Shaping a nanobody against aminoglycoside 6-adenylyltransferase

The surface this nanobody covers on aminoglycoside 6-adenylyltransferase from Lactobacillaceae consists of a short helix, a loop and an exposed strand edge. The structures and outcomes described here are all computed, not measured.

Target sequence: MITTDLDKLIKLASDNKNIIAIGTEGASNDSTQISDEWTDLDVTLFVREPAREDGWWWLQQLGEPTIVQFIETQDLFGPHSGRWFSWLTRYTGTRRIDFKMTSVQAEAAYLSNDTLNTIVWRQNKGASPTAQN

Starting nanobody sequence: QVQLVESGGGSVQAGGSLRLSCAASGVTLSTTDGGWFRQAPGKQREFVAASGASGRTIYYADSVKGRFTITRDNAKNTMYLQMDSLKPEDTAVYYCNALVAIGGNLMLVYWGQGTQVTVSS

Folding the sequences together gives this model.
């Protein structure tokens, strides 16, 4: 399920100029753990303007959410990485997704903070945010 | 206790229109994220539309864009799904949902019981 969920996020992000990059963290990148249908996904969207994104909509693209814990954290992945928004979300069945958003300016700190943090997709160069305005 | 009740389903011919209602009690919809899903026989429930609490962010599944419109009436504490140009593929049970804060930064997703929409060719 990790590959399917991530592929869907990438497809949605490619159609949204406000989304600049997608990263994965922690256990999602641990090659020593074989994922199964119950493996958690830890994912971050790096966006131009976080206030333009609706976390609830993103969560619903990945299935039927049941329980959501919303957390706002300052400097989650190191100094000056800024404000991070996290939705720890349970879905029907046994799936859990830790879905996060932060500003594009946080990417460098995110990658420096943990070697398990990986950028898995980037927006096309020159993309223009038109519908967001 | 939070309760969501869908209504407005029924049978129509292809090309017809229906308006579904999702009436809420125990929660104020104007401050609550909400949406619509549907489930055709033998299929998983699929996303149809979402409306953020602010009302400024509205999203649709590609299969319904341009045909379906989600709206809210805060005075009636009700969310709507206007369905135009209906196709047989839209035949499903339609469910509304709401993301409701219950304290301690925890939120629960509540679902209605569903309303049947049947579109004949």
């Amino acid at each position: 399920m990790i590959t399917t969920d991530l592929d869907k996020l990438i497809k949605l992000a490619s159609d949204n100029k406000n989304i600049i990059a997608i990263g994965t963290e922690g256990a999602s990148n641990d090659s020593t753990q074989i994922s199964d249908e119950w493996t958690d996904l830890d994912v971050t969207l790096f966006v131009r303007e976080p206030a333009r994104e609706d976390g609830w909509w993103w969560l619903q693209q990945l299935g039927e959410p049941t329980i959501v814990q919303f957390i706002e954290t300052q400097d989650l992945f190191g100094p000056h990485s800024g404000r991070w928004f996290s939705w720890l979300t349970r879905y029907t069945g046994t799936r859990r997704i830790d879905f996060k958003m932060t500003s594009v300016q946080a990417e460098a700190a995110y990658l420096s903070n943990d070697t398990l943090n990986t950028i898995v997709w980037r927006q096309n160069k020159g993309a223009s945010p038109t519908a967001q305005n | 206790q939070v309760q969501l009740v869908e209504s407005g389903g029924g049978s129509v011919q292809a090309g017809g229109s229906l308006r579904l209602s999702c009436a809420a009690s125990g929660v104020t919809l104007s401050t609550t994220d909400g949406g619509w899903f549907r489930q055709a026989p033998g299929k998983q429930r699929e996303f149809v539309a979402a409306s953020g609490a602010s009302g400024r962010t509205i999203y649709y599944a590609d299969s319904v864009k341009g045909r379906f419109t989600i709206t809210r009436d805060n005075a009636k504490n009700t969310m709507y799904l206007q369905m135009d140009s209906l196709k047989p593929e839209d035949t499903a049970v339609y469910y509304c949902n709401a993301l409701v804060a219950i304290g301690g930064n925890l939120m629960l997703v509540y679902w209605g019981q569903g309303t049947q929409v049947t579109v004949s060719s």

Numbering runs sequentially along each chain rather than following an antibody scheme. The target's helix presents W56, W57, Q60 and Q61, with D54 just before it. E64 and P65 lead into the strand, T66 to I71. The binder's CDR3 pairs with that strand, while its other loops and framework cover the helix and its flanks. Each variant is compared with the template, the best design so far, and edits always refer to the binder.

Does Y59S+L106M undermine what the starting template does well? Yes, predicted binding falls sharply. In CDR2, Y59 lies against target D54 and W57, whereas serine reaches only W57, adding a hydrogen bond there. In CDR3, methionine keeps the leucine's contact with target Q69 but loses I67, and binder N105 lets go of Q69. Both sites lose packing, so either edit could be responsible.

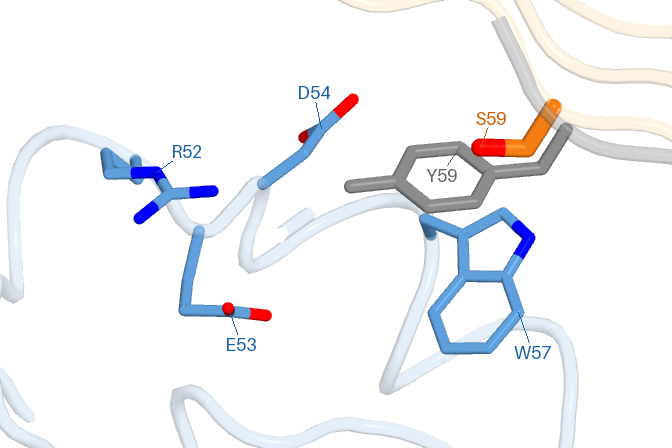
Y59S near target D54 and W57, with the old side chain gray, the new one orange and target residues blue. These views use one predicted model apiece and draw its polar contacts as dashes; some don't hold up in repeat predictions, and the text doesn't count them.

What consequence does G35M+M107Y have for binding? It is predicted to become much weaker, and no reliable pose emerges. G35 in CDR1 only grazes target W56, while M107 pairs its backbone with target V68 and rests on V68 and F70. Both replacements add bulk, so crowding is plausible but unconfirmed.

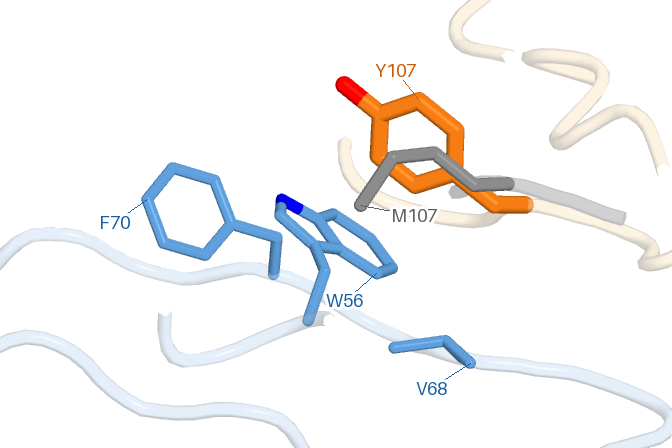
M107Y beside target W56, V68 and F70.

Does binding survive G35Q+Y59D intact? No, it weakens greatly in the prediction, leaving the binder's placement uncertain. Glutamine may need more room than position 35 offers. Aspartate removes the ring that covers target D54 and W57 and could be repelled by D54.

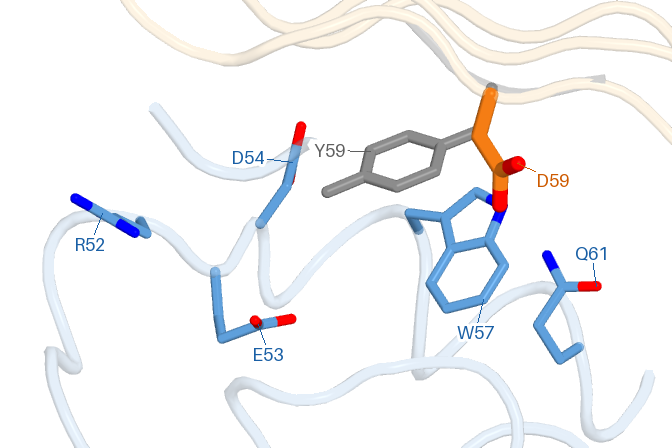
Y59D, laid onto the template's pose, near target E53, D54 and W57.

Is G52K+N105T likely to improve, impair or maintain binding? It likely improves it. G52 in CDR2 hardly meets target D54, but lysine packs against it and forms a salt bridge. Binder Y59 gains a hydrogen bond to D54, and binder D33 no longer sits close to that like charge. T105 keeps hydrogen bonds to target Q69 and F70, trading an additional bond to the F70 backbone for packing. Better charge matching is a reasonable explanation, though neither edit is tested alone. This variant becomes the template.

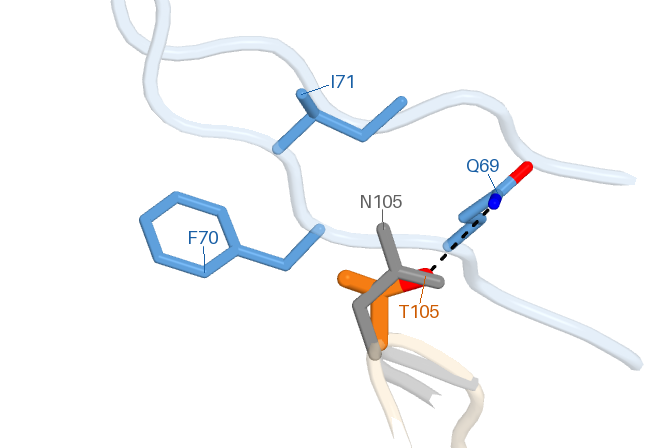
N105T beside target Q69, F70 and I71.

Would L106Y+L108F make the binder better? Probably not; it looks far worse. Y106 gains a hydrogen bond to target Q69 but gives up the leucine's contact with I67. F108 still touches I67, while binder T105 loses its packing on target F70. Aromatic rings may fit this side of the strand less well than leucines do.

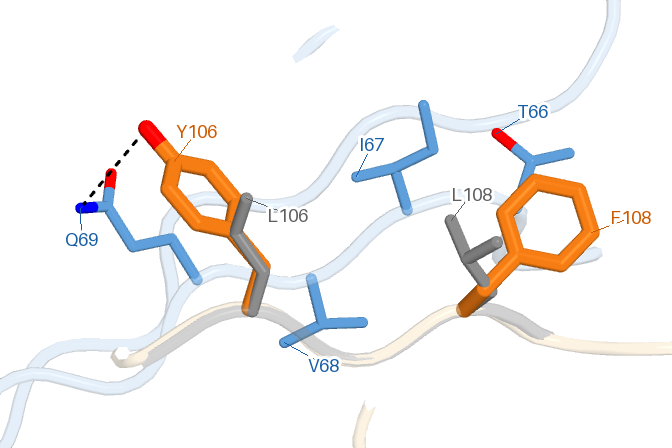
L106Y+L108F along target T66 to Q69.

Does Y59L+N97D undermine the template's hold on the target? Yes, the model predicts a large loss and finds no dependable pose. Leucine cannot supply the tyrosine's hydrogen bond to target D54. Aspartate puts a charge, possibly a buried one, where N97 in CDR3 hydrogen-bonds to target Q60.

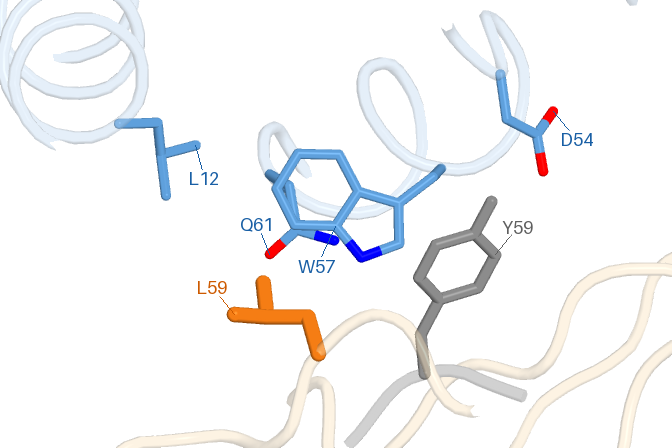
Y59L near target D54, W57 and Q61.

What does Y59I+T105V do to binding? Computed binding becomes much weaker, with no trustworthy arrangement of the two chains. Each edit removes a hydroxyl: that of Y59 bonds to target D54, and that of T105 to target Q69. Valine has nearly threonine's shape, which hints that polarity matters at 105, but the edit at 59 could account for the whole loss.

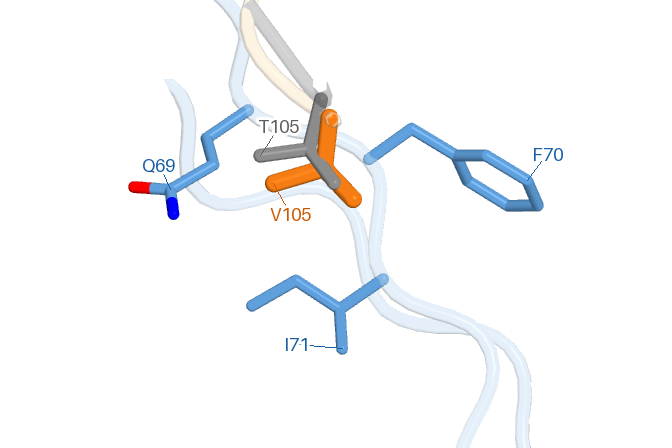
T105V beside target Q69, F70 and I71.

Does binding survive L99Y+T105S intact? Yes, and it is predicted to improve. L99 in CDR3 touches target W56, while tyrosine spans W56 and V68 and takes over the hydrogen bond to Q60 from binder N97. Binder A50 and K52 also settle against W56. S105 keeps the threonine's hydrogen bonds and exchanges its packing on target F70 for another bond to that residue's backbone. Tyrosine seems suited to a site that is nonpolar with a polar rim, although the serine may share the credit. Both edits join the template.

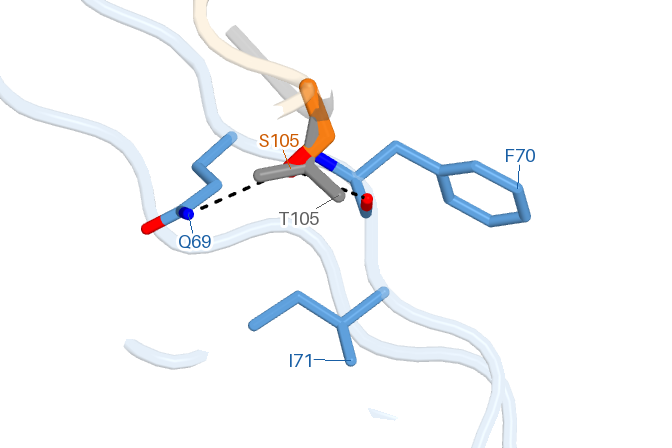
T105S beside target Q69, F70 and I71.

Should Y59F+Y99L be expected to improve, impair or maintain binding? It likely impairs it, by a wide margin. F59 still lies on target D54 and W57 but loses the hydrogen bond to D54 and a contact with W56. L99 reaches target W56 and V68 but cannot bond to Q60. Binder A50 and K52 leave W56, and binder D33 again approaches the like charge of D54. Either missing hydroxyl could matter.

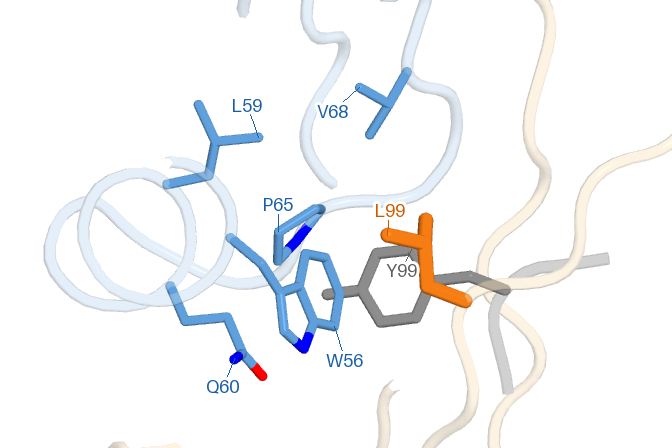
Y99L among target W56, Q60 and V68.

Would D33N+Y99L make a better binder? Probably not; the prediction is much worse. Asparagine in CDR1 touches target W56 just as the aspartate does. With leucine at 99, binder N97 resumes bonding to target Q60, but binder A50, K52 and Y59 all lose W56. These changes suggest that Y99 helps gather its neighbors around the tryptophan.

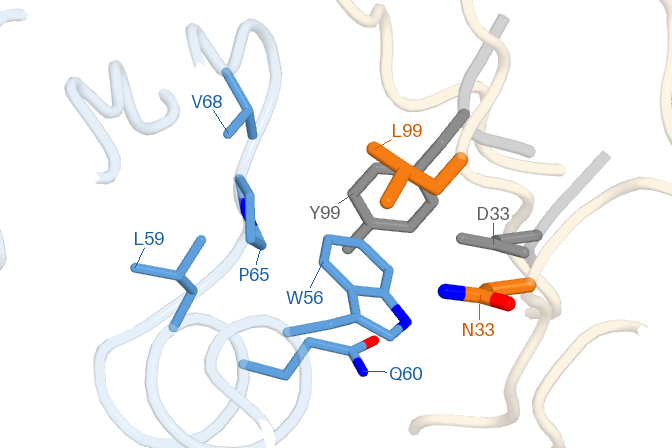
Y99L+D33N, with target W56, Q60 and V68 drawn.

Does Y99L+G104S undermine what the template achieves? Yes, modelled binding drops steeply. The backbone of G104 in CDR3 hydrogen-bonds to target Q69, whereas serine makes no lasting contact, perhaps because the turn needs glycine's flexibility. L99 touches only target W56, from which binder A50, K52 and Y59 again withdraw. The recurring pattern implicates Y99L, though it always has a partner edit.

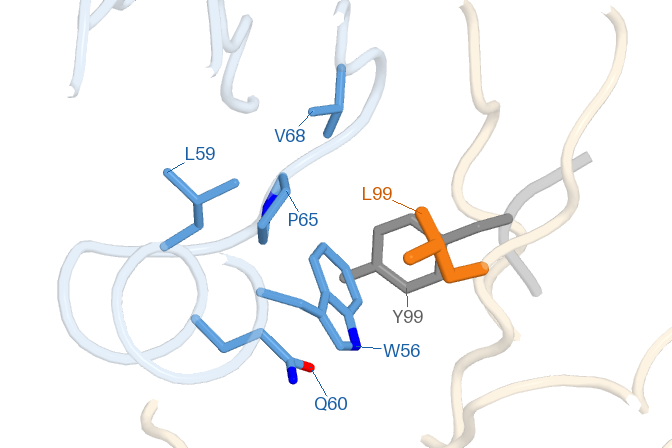
Y99L near target W56, Q60 and V68.

What follows for binding from Y99G+S105N? It is predicted to become weaker. Glycine gives up target V68 and Q60 and scarcely reaches W56, although binder G34 and N97 make new contacts with that tryptophan. N105 retains only the backbone pairing with target F70. The loss is milder than in the Y99L variants, so side-chain size at 99 cannot be the whole story, and the contacts do not settle why.

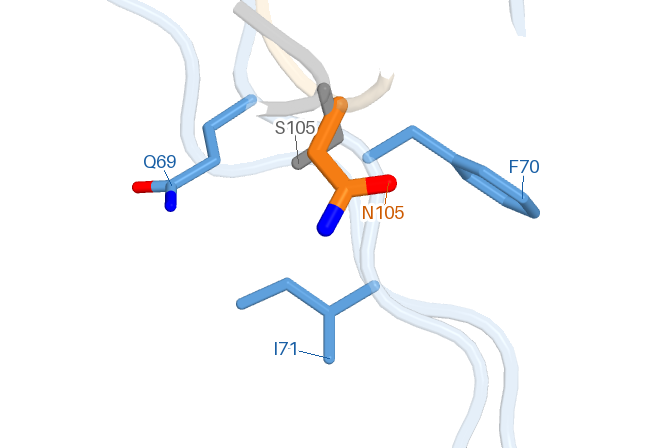
S105N beside target Q69, F70 and I71.

Does binding come through S51A+Y59L intact? No, it is computed to weaken greatly. Position 51 in CDR2 only brushes target W56 with either side chain. L59 packs on target W56 and W57 but loses D54 altogether, and binder S105 drops a bond to the target's F70 backbone. Nonpolar packing alone appears insufficient at 59, though S51A might also disturb the loop.

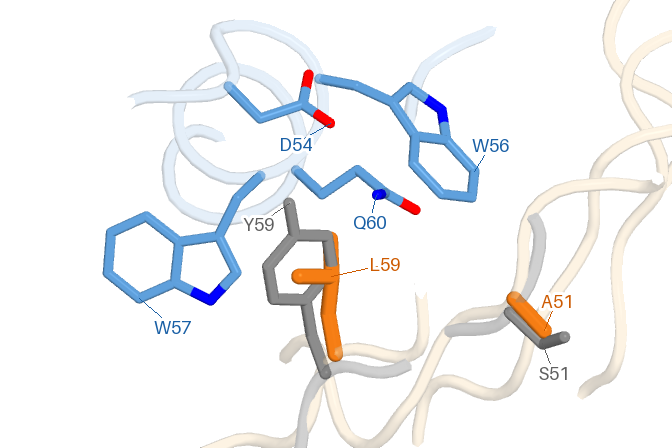
Y59L+S51A near target D54, W56 and W57.

Is Y99I+S105H likely to raise, lower or preserve affinity? It likely lowers it substantially, and the pose is unresolved. Isoleucine cannot make the tyrosine's hydrogen bond to target Q60. Histidine may be too large for the spot where serine bonds to target Q69 and F70.

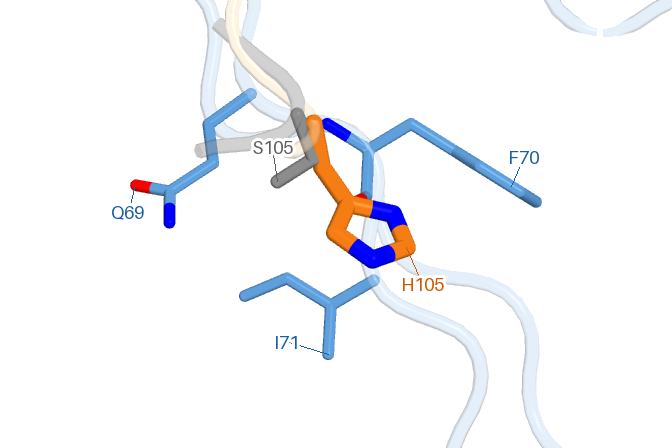
S105H beside target Q69, F70 and I71.

Would D33E+V109F improve the binder? Probably not; it looks far worse, with no convincing pose. Glutamate lengthens an acidic side chain that rests on target W56, not far from D54. V109 in CDR3 packs against target P65 and T66 and pairs with the T66 backbone, an arrangement that a phenyl ring might pry apart.

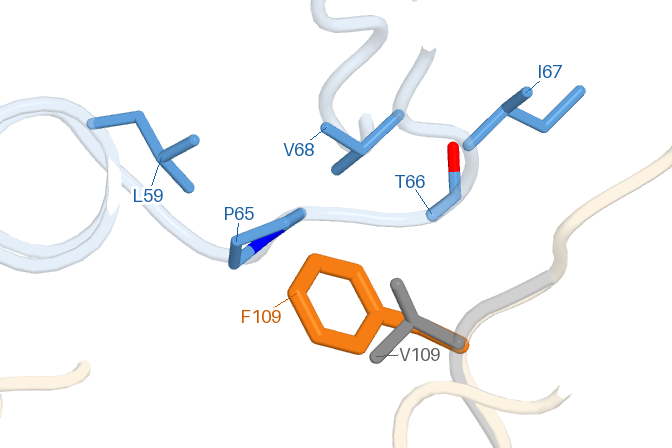
V109F, laid onto the template's pose, near target P65, T66 and V68.

The best design overall carries G52K+L99Y+N105S. It is predicted to bind far better than the starting nanobody, and its interface is modelled with confidence.

Final nanobody sequence: QVQLVESGGGSVQAGGSLRLSCAASGVTLSTTDGGWFRQAPGKQREFVAASKASGRTIYYADSVKGRFTITRDNAKNTMYLQMDSLKPEDTAVYYCNAYVAIGGSLMLVYWGQGTQVTVSS

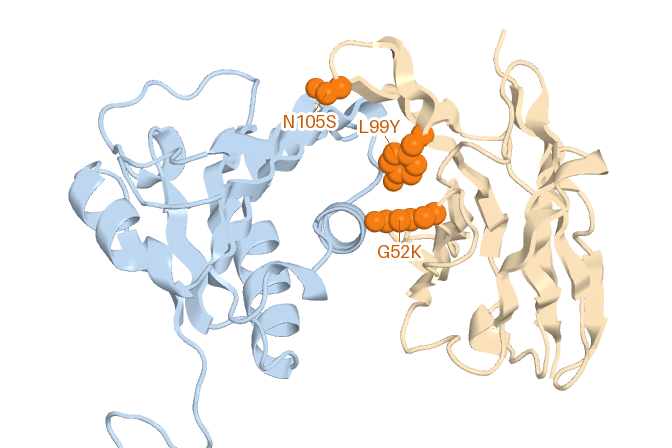
The final complex, with the target pale blue, the binder pale orange and side chains that differ from the start shown as orange spheres.

Because the edits come in pairs, preferences at single positions remain inferences. Around the target's helix, the predictions favor a positive charge at binder position 52 facing D54, and tyrosines at 59 and 99. Their rings cover target W56, W57 and V68 while their hydroxyls bond to D54 and Q60. The unedited framework residues F37, R45, F47 and W111 complete the contact with the helix and loop, including a salt bridge from R45 to target E64.

Along the target's strand, the predictions favor backbone pairing through binder positions 105, 107 and 109, with glycine at 104, a small hydroxyl side chain at 105, and the original aliphatic residues from 106 to 109. They argue against aromatic rings in that stretch, bulk at 35, new acidic side chains at 59 or 97, and giving up either tyrosine.